Target, the DUF6685 family protein from Escherichia coli: MVVPEVQNLISKEDIPHFSCDITDIQGISASKSEMYDIGDIYEFPLLRCPGLVTPVNEEHLRENMQYWELRLHRMRFAEYPWTERKLYWLNEGGSHHFAAARYQACRLGISVPLTGRLSRFHVNMQMVSALCQQWQLFAI

Starting nanobody, numbered sequentially along the chain: QVQLVESGGGLVQPGGRLRLSCAASGFTSSILNMQWYRQSPGTERELVAAIGMSSRSTDYGDSVKGRFTISRDNAKTTVYLEMNSLKPEDTATYYCSAEAIGGLYWGRGTQVTVSS

This is the structural model for those sequences.
């Protein structure tokens, strides 16, 4: 049995001109423990940073969006097939301000456009099928 | 009424320079991020440069790094693109865009032509 290289099972497509709304973001690449502990980007700011969330109004949303670590000029996003293709923001700090702004935009029904680069990951289904057939032959 | 108006385009020889301007008006709140895109017929729009309006932090497309510089005025209503060492490949319509709370806005574009 020949096992394919791991990098050939997962491929990456780069999309240099990606646009979305802040409420399309379903995850943040903050620390893994923060993501696991909360499990929901909508509830994250209410639990971790309520002072950035309230009051919920457009001025406060603007203040959160102007926080320098959001790096609006060079944002990066990712989409993973194993997370039901949820859209992630790949942050370099600023997770609390971003999550608070997202919550506020959602509550206010206000569009907040984001632009940046998207990394879309794919699983090679032909390789997965071939490996599954090979393993079935050995798992008697 | 929200408007973005580009200016400063024109015909220039290879190795020349141009300065584009994008004037923003009618915005009810601060603009968060402004960008320059370009497009040649039959192609998709390409990011040229971006600037965070509060931070002045910048990013550039790979093909223009070191040749183009994006900046803004102190009033945060005008963005500039300084274009140096222009090449025939830089020929395109250049569009300004603005990200503000409530929407993404586009200008009508200004033509840049680099030819002998």
């Amino acid at each position: 049995m020949v096992v394919p290289e791991v990098q050939n099972l997962i491929s990456k497509e780069d999309i240099p001109h990606f646009s979305c709304d802040i409420t399309d973001i379903q995850g943040i690449s903050a620390s893994k423990s923060e993501m696991y502990d909360i499990g929901d980007i909508y509830e994250f700011p209410l639990l971790r940073c309520p002072g950035l969330v309230t009051p919920v109004n457009e001025e406060h949303l603007r203040e959160n969006m102007q926080y320098w670590e959001l790096r609006l000029h060079r944002m990066r996003f990712a989409e993973y097939p194993w997370t039901e293709r949820k859209l992630y923001w790949l942050n370099e700090g600023g997770s609390h301000h971003f999550a608070a702004a997202r919550y506020q935009a959602c509550r206010l029904g206000i569009s907040v456009p984001l632009t940046g680069r998207l990394s879309r990951f794919h699983v090679n289904m032909q390789m997965v099928s071939a490996l599954c057939q090979q393993w079935q032959l050995f798992a008697i | 009424q929200v408007q973005l108006v580009e200016s400063g385009g024109g015909l220039v020889q290879p190795g020349g320079r141009l300065r584009l301007s994008c004037a923003a008006s009618g915005f009810t709140s601060s603009i968060l991020n402004m960008q320059w895109y370009r497009q040649s017929p039959g192609t998709e729009r390409e990011l040229v440069a971006a600037i965070g309006m509060s931070s002045r932090s910048t990013d550039y497309g790979d093909s223009v790094k070191g040749r183009f510089t994006i900046s803004r005025d102190n009033a945060k209503t005008t963005v500039y693109l300084e274009m140096n060492s222009l090449k025939p490949e830089d020929t395109a319509t250049y569009y300004c865009s603005a990200e503000a709370i409530g929407g993404l806005y586009w200008g009508r574009g200004t033509q840049v032509t680099v030819s002998s």

All structures and binding effects here were computed and would need confirming by experiment.

## Variant 1: positions 50, 54 and 58

Changing the nanobody's CDR2 residues Ala50 to Ser, Ser54 to Asn and Thr58 to Tyr reduced predicted binding. Ser50 added a hydrogen bond to the backbone of target His73, while Asn54 stayed against target Gln66 and Tyr58 remained peripheral. Binder Ser30 reached target Arg62, but binder Asp59 lost His73. No single change could be blamed, and the starting design remained the template, the best design so far.

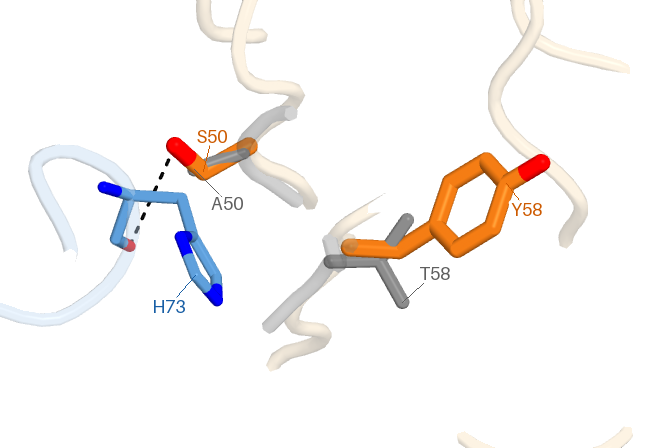
Ala50 to Ser and Thr58 to Tyr near target His73, with old side chains gray, new ones orange and target residues blue. These views use one predicted model apiece and draw its polar contacts as dashes; only those that persist from model to model count as bonds in the text.

## Variant 2: positions 30, 33 and 57

Ser30 to Ile and Asn33 to Pro in CDR1, with Ser57 to Gly in CDR2, made the nanobody far less likely to bind, by the model. No reliable complex emerged. Asn33 had hydrogen-bonded to the backbone of target Leu72, and Ser57 had rested against target His73. Proline may have distorted CDR1, though it was not tested alone.

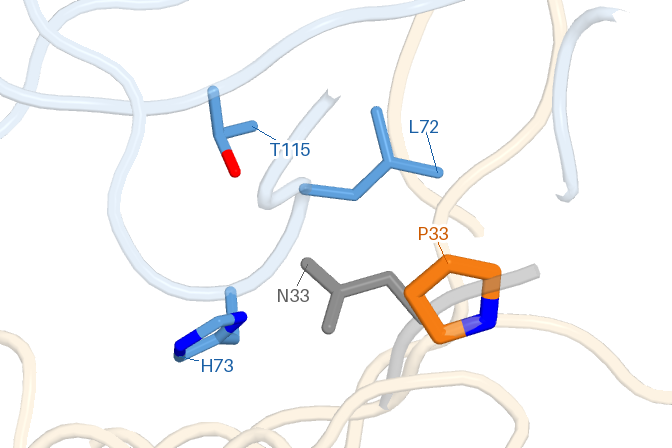
Asn33 to Pro, overlaid on the template's pose near target Leu72, His73 and Thr115.

## Variant 3: positions 51 and 101

Ile51 to Asn in CDR2 plus Ile101 to Asn in CDR3 was computed to be very unfavorable. The model could not place this variant with confidence. Ile101 had lain against Glu58, Leu61 and Arg62 on a target helix, where a polar amide would plausibly fit poorly. Ile51 had hardly met the target, but may have supported the nanobody's fold.

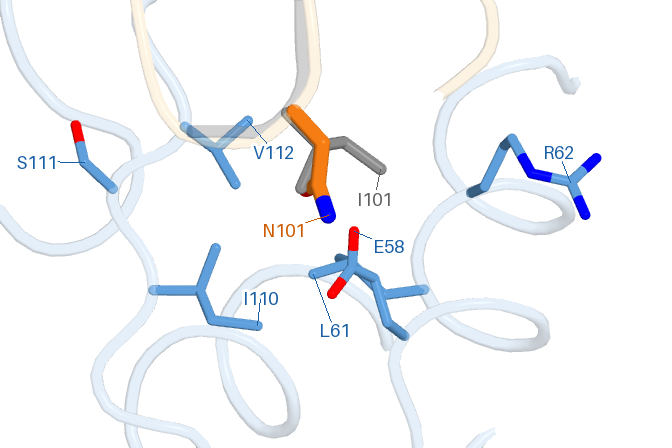
Ile101 to Asn, overlaid on the template's pose near target Glu58, Leu61 and Arg62.

## Variant 4: positions 50 and 59

Predicted binding fell sharply with Ala50 to Arg and Asp59 to Pro in CDR2. The binding position became uncertain. Both original residues had touched target His73, and Asp59 also met target Arg74. Adding a bulky positive side chain while removing a negative one may have suited that loop poorly.

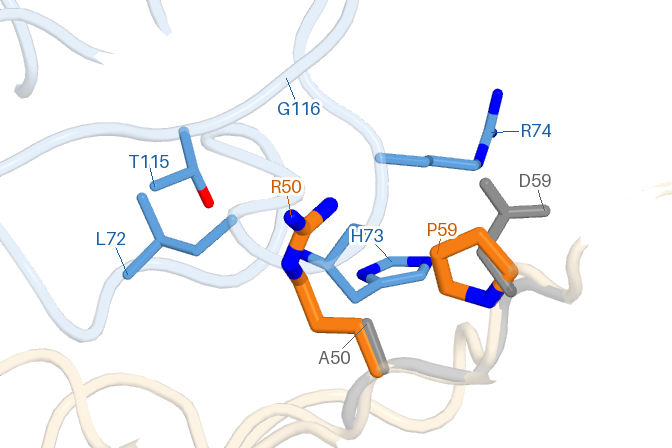
Ala50 to Arg and Asp59 to Pro, overlaid on the template's pose near target His73 and Arg74.

## Variant 5: position 35

Gln35 to Ser in CDR1 left predicted binding essentially unchanged. The shorter side chain gave up a hydrogen bond to target Thr115, and nearby contacts rearranged, with both gains and losses. That bond seemed dispensable, but the template kept Gln35.

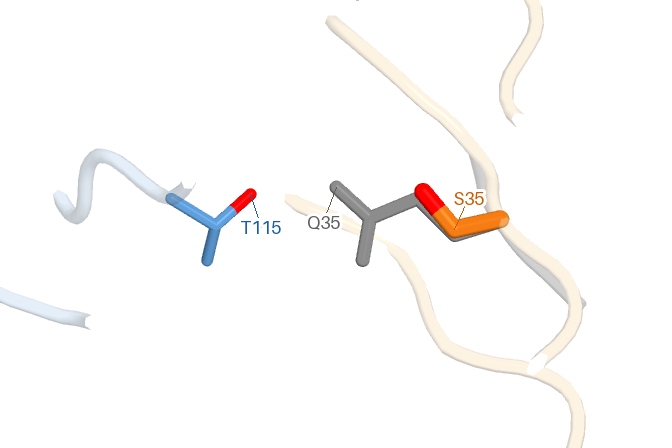
Gln35 to Ser beside target Thr115.

## Variant 6: positions 50, 57 and 59

Three CDR2 changes, Ala50 to Val, Ser57 to Glu and Asp59 to Arg, were predicted to be very harmful. No dependable pose was found. All three original residues had bordered target His73, so larger replacements may have crowded it. Arg59 could also have been repelled by target Arg74.

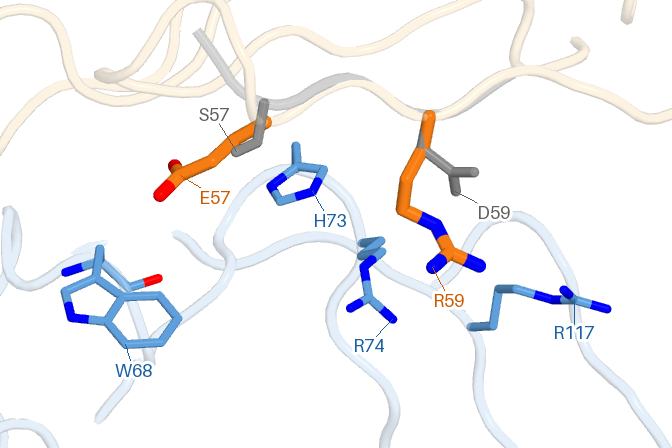
Ser57 to Glu and Asp59 to Arg, overlaid on the template's pose near target His73 and Arg74.

## Variant 7: position 101

With Ile101 to Leu in CDR3, predicted binding improved. Leucine kept the contacts with target Glu58, Leu61 and Arg62 and also reached target Val112. Elsewhere, binder Asn33 met target His73 and binder Met53 met target Gln66. Leucine branches farther from the backbone than isoleucine, which probably fitted the space between helix and loop better. This became the template.

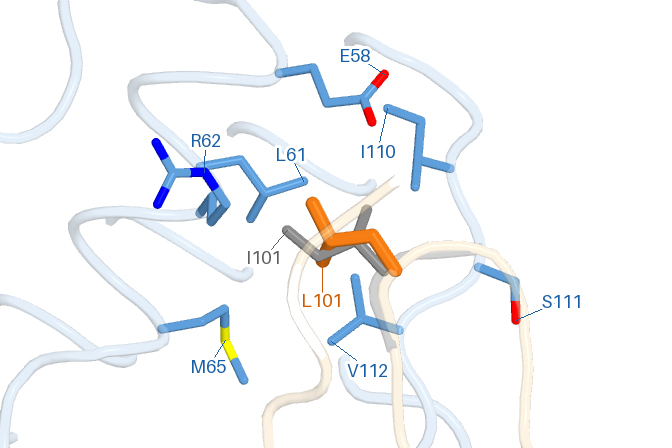
Ile101 to Leu among target Glu58, Leu61, Arg62 and Val112.

## Variant 8: positions 52 and 57

Gly52 to Leu and Ser57 to Asp in CDR2 made the nanobody more likely to bind, by the model. Gly52 had only grazed target His73, whereas leucine lay against both Leu72 and His73 of that loop. Asp57 maintained serine's contact with His73, and binder Met53 let go of target Gln66. Filling empty space with a nonpolar side chain was a plausible reason, though neither change was tested alone. Both joined the template.

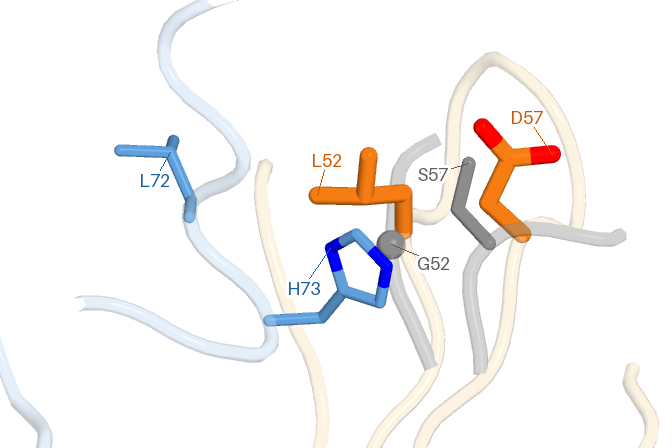
Gly52 to Leu and Ser57 to Asp beside target Leu72 and His73.

## Variant 9: positions 30 and 54

Ser30 to Arg in CDR1 with Ser54 to Thr in CDR2 greatly reduced predicted binding. The model found no trustworthy arrangement. Both serines had only brushed the target helix, so lost contacts explained little. Repulsion between the new Arg30 and target Arg62 was one possibility.

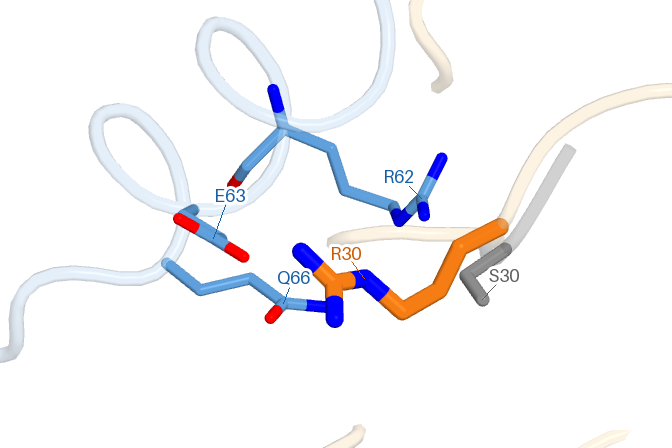
Ser30 to Arg, overlaid on the template's pose near target Arg62, Glu63 and Gln66.

## Variant 10: positions 52 and 104

The model rated Leu52 to Tyr in CDR2 plus Leu104 to Lys in CDR3 as very unfavorable. Tyr52 touched target Trp68 and hydrogen-bonded to target His73 and the Leu72 backbone, but binder Asn33 lost its hold on that loop. Lys104 largely withdrew from target Pro113 and Thr115, which leucine had covered. The new polar contacts apparently did not repay these losses.

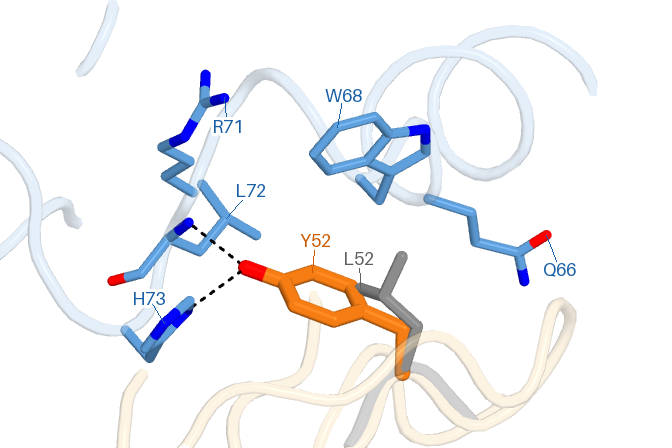
Leu52 to Tyr near target Trp68, Leu72 and His73, with the old binder overlaid on the new pose.

## Variant 11: position 99

Glu99 to Ile in CDR3 was predicted to be harmless, with no clear gain. Glutamate had hydrogen-bonded to target Thr115, while isoleucine lay across Pro113 and Thr115 on that strand. Binder Gln35 and Leu104 lost their Thr115 contacts, and binder Arg45 gained a backbone hydrogen bond to target His17. The exchange seemed roughly even, and Glu99 stayed for now.

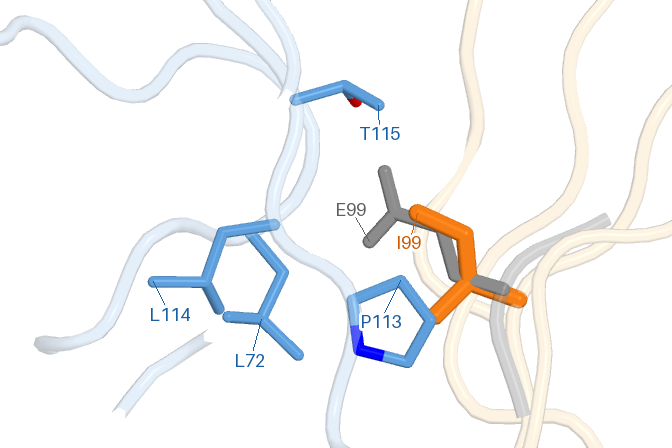
Glu99 to Ile beside target Pro113 and Thr115.

## Variant 12: position 103

After Gly103 to Arg in CDR3, the nanobody was much less likely to bind, by the model. Its placement was no longer reliable. Glycine had made only glancing contact with target Ser111 and Pro113, so its value may have been its small size or the backbone shapes it allows.

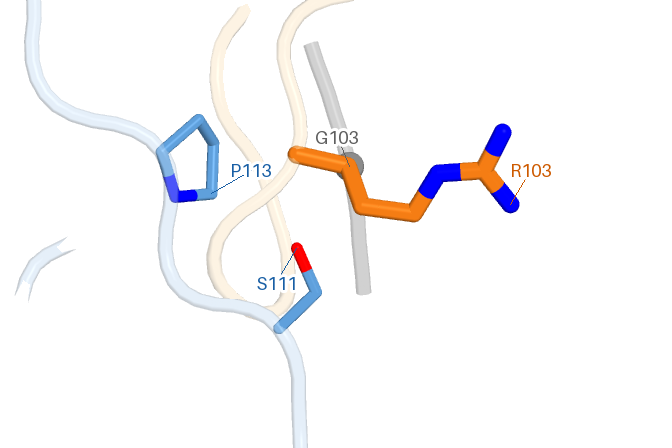
Gly103 to Arg, overlaid on the template's pose near target Ser111 and Pro113.

## Variant 13: position 33

Predicted binding stayed about the same with Asn33 to Ala in CDR1. Alanine lost the hydrogen bond to the target Leu72 backbone and most contact with that loop, and binder Gln35 lost its bond to target Thr115. Asparagine therefore seemed to contribute little overall, though the template retained it.

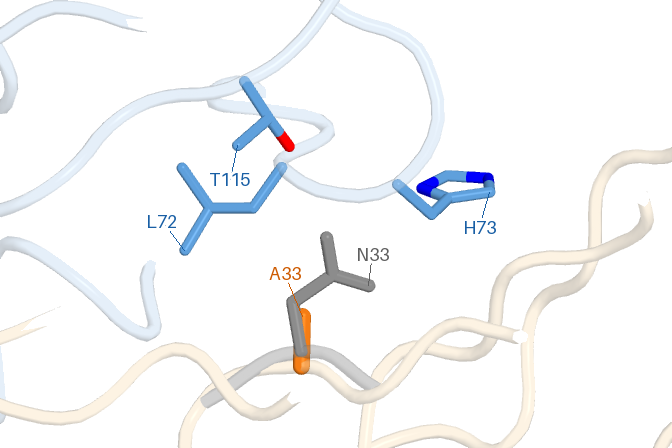
Asn33 to Ala near target Leu72, His73 and Thr115.

## Variant 14: position 101

Leu101 to Tyr in CDR3 was computed to be strongly unfavorable. No convincing complex was obtained. Leucine had fitted among target Glu58, Leu61, Arg62 and Val112, a space probably too tight for a rigid aromatic ring.

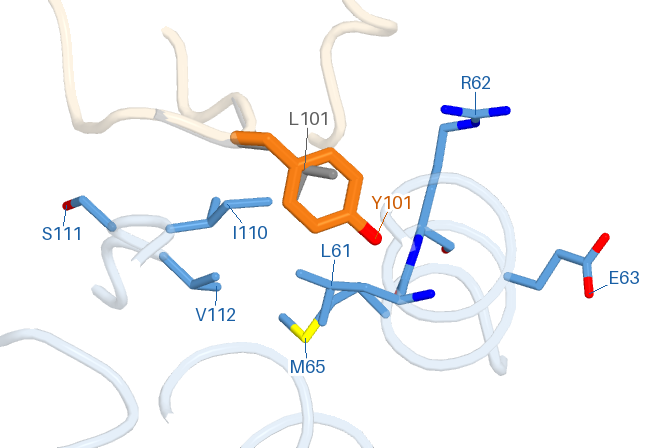
Leu101 to Tyr, overlaid on the template's pose near target Leu61, Arg62 and Val112.

## Variant 15: positions 33, 99 and 104

Asn33 to Leu in CDR1, with Glu99 to Ile and Leu104 to Tyr in CDR3, was predicted to be helpful. Leu33 stayed against target Leu72 and His73 without asparagine's hydrogen bond, and Ile99 covered target Pro113 and Thr115. Tyr104 kept leucine's contacts with that strand, extended to target Ser19 and hydrogen-bonded to target His17. Binder Gln35 lost its bond to Thr115.

Because Ile99 alone had been neutral, the gain probably involved Leu33, Tyr104 or the combination, perhaps through broader nonpolar coverage. All three entered the template.

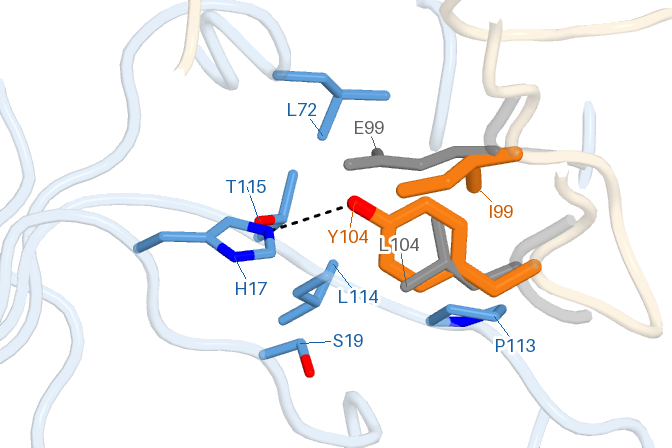
Glu99 to Ile and Leu104 to Tyr near target His17, Ser19, Pro113 and Thr115.

## Variant 16: position 100

Ala100 to Lys in CDR3 made no appreciable difference to predicted binding. Both residues only skimmed target Ser111 and Pro113, suggesting that the side chain faced away from the interface. Ala100 was kept.

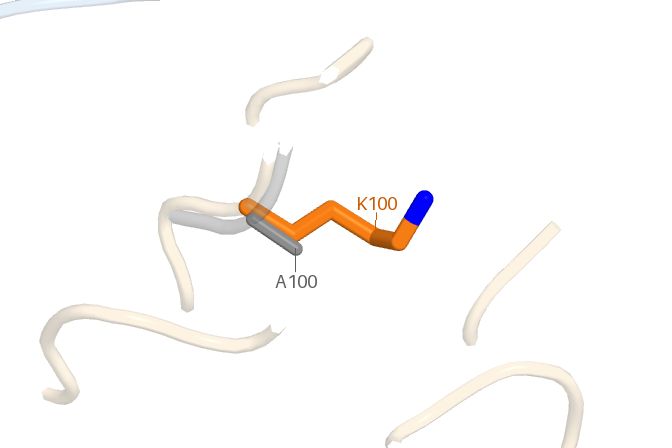
Ala100 to Lys, with no target residue close enough to be drawn.

## Variant 17: positions 32, 33 and 101

Leu32 to His and Leu33 to Trp in CDR1, with Leu101 to His in CDR3, cut predicted binding severely. The nanobody shifted on the target. His32 lost target Met65, and His101 retained only target Leu61. Trp33 still met target Leu72 and His73, but binder Leu52 was displaced from them. Despite new hydrogen bonds to His73, the rings seemed to fit worse as a group than the leucines had.

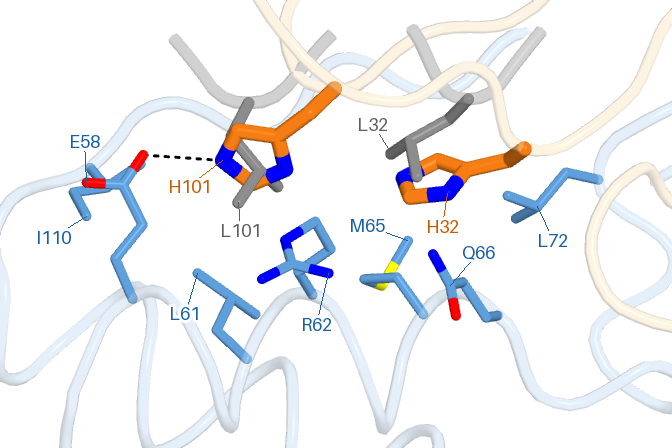
Leu32 to His and Leu101 to His near target Leu61, Arg62, Met65 and Leu72.

## Variant 18: position 102

Gly102 to Glu in CDR3 was predicted to be highly harmful. Glycine had formed a backbone-to-backbone hydrogen bond with target Ser111, whereas glutamate made no consistent target contact. Adding a side chain probably prevented that close approach.

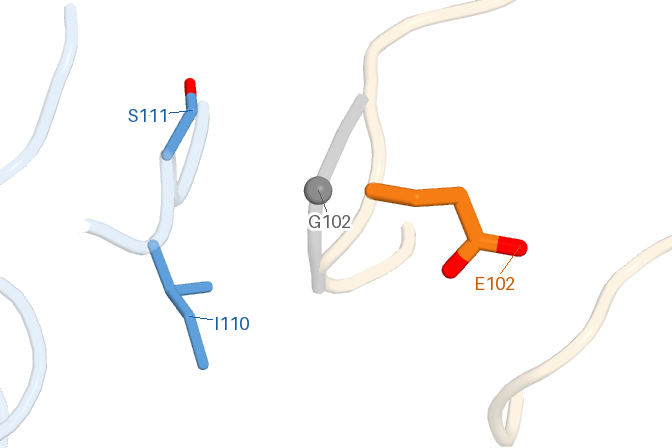
Gly102 to Glu beside target Ile110 and Ser111.

## The best design

Variant 15 was the best overall, with a confidently modelled interface and far better predicted binding than the start. It carried Asn33 to Leu, Gly52 to Leu, Ser57 to Asp, Glu99 to Ile, Ile101 to Leu and Leu104 to Tyr.

Final sequence: QVQLVESGGGLVQPGGRLRLSCAASGFTSSILLMQWYRQSPGTERELVAAILMSSRDTDYGDSVKGRFTISRDNAKTTVYLEMNSLKPEDTATYYCSAIALGGYYWGRGTQVTVSS

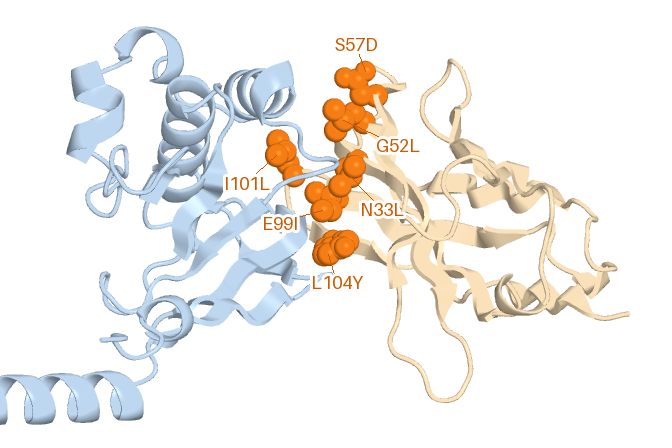
The final complex, with the target pale blue, the nanobody pale orange and side chains that differ from the start as orange spheres.

The predictions favored medium-sized aliphatic side chains at the center of the interface. Binder Leu101 fitted between the target's helix and Val112, while binder Leu32, Leu33 and Leu52 gathered around target Leu72. On the target's Pro113 and Thr115 strand, they favored binder Ile99 together with Tyr104, whose hydroxyl could reach target His17 beside framework Tyr37 and Trp106. Around target His73 and Arg74, the best design kept a small Ala50 and acidic Asp57 and Asp59, although their individual roles were not isolated.

The model disfavored tyrosine at binder position 101 and the replacements tried for Gly102 and Gly103, so those glycines looked worth preserving. Combinations that put rings in place of the central leucines, introduced proline, or brought arginine near target Arg62 or Arg74 also scored poorly. Overall, the predictions favored close nonpolar fit and the backbone bond to target Ser111 over extra side-chain hydrogen bonds.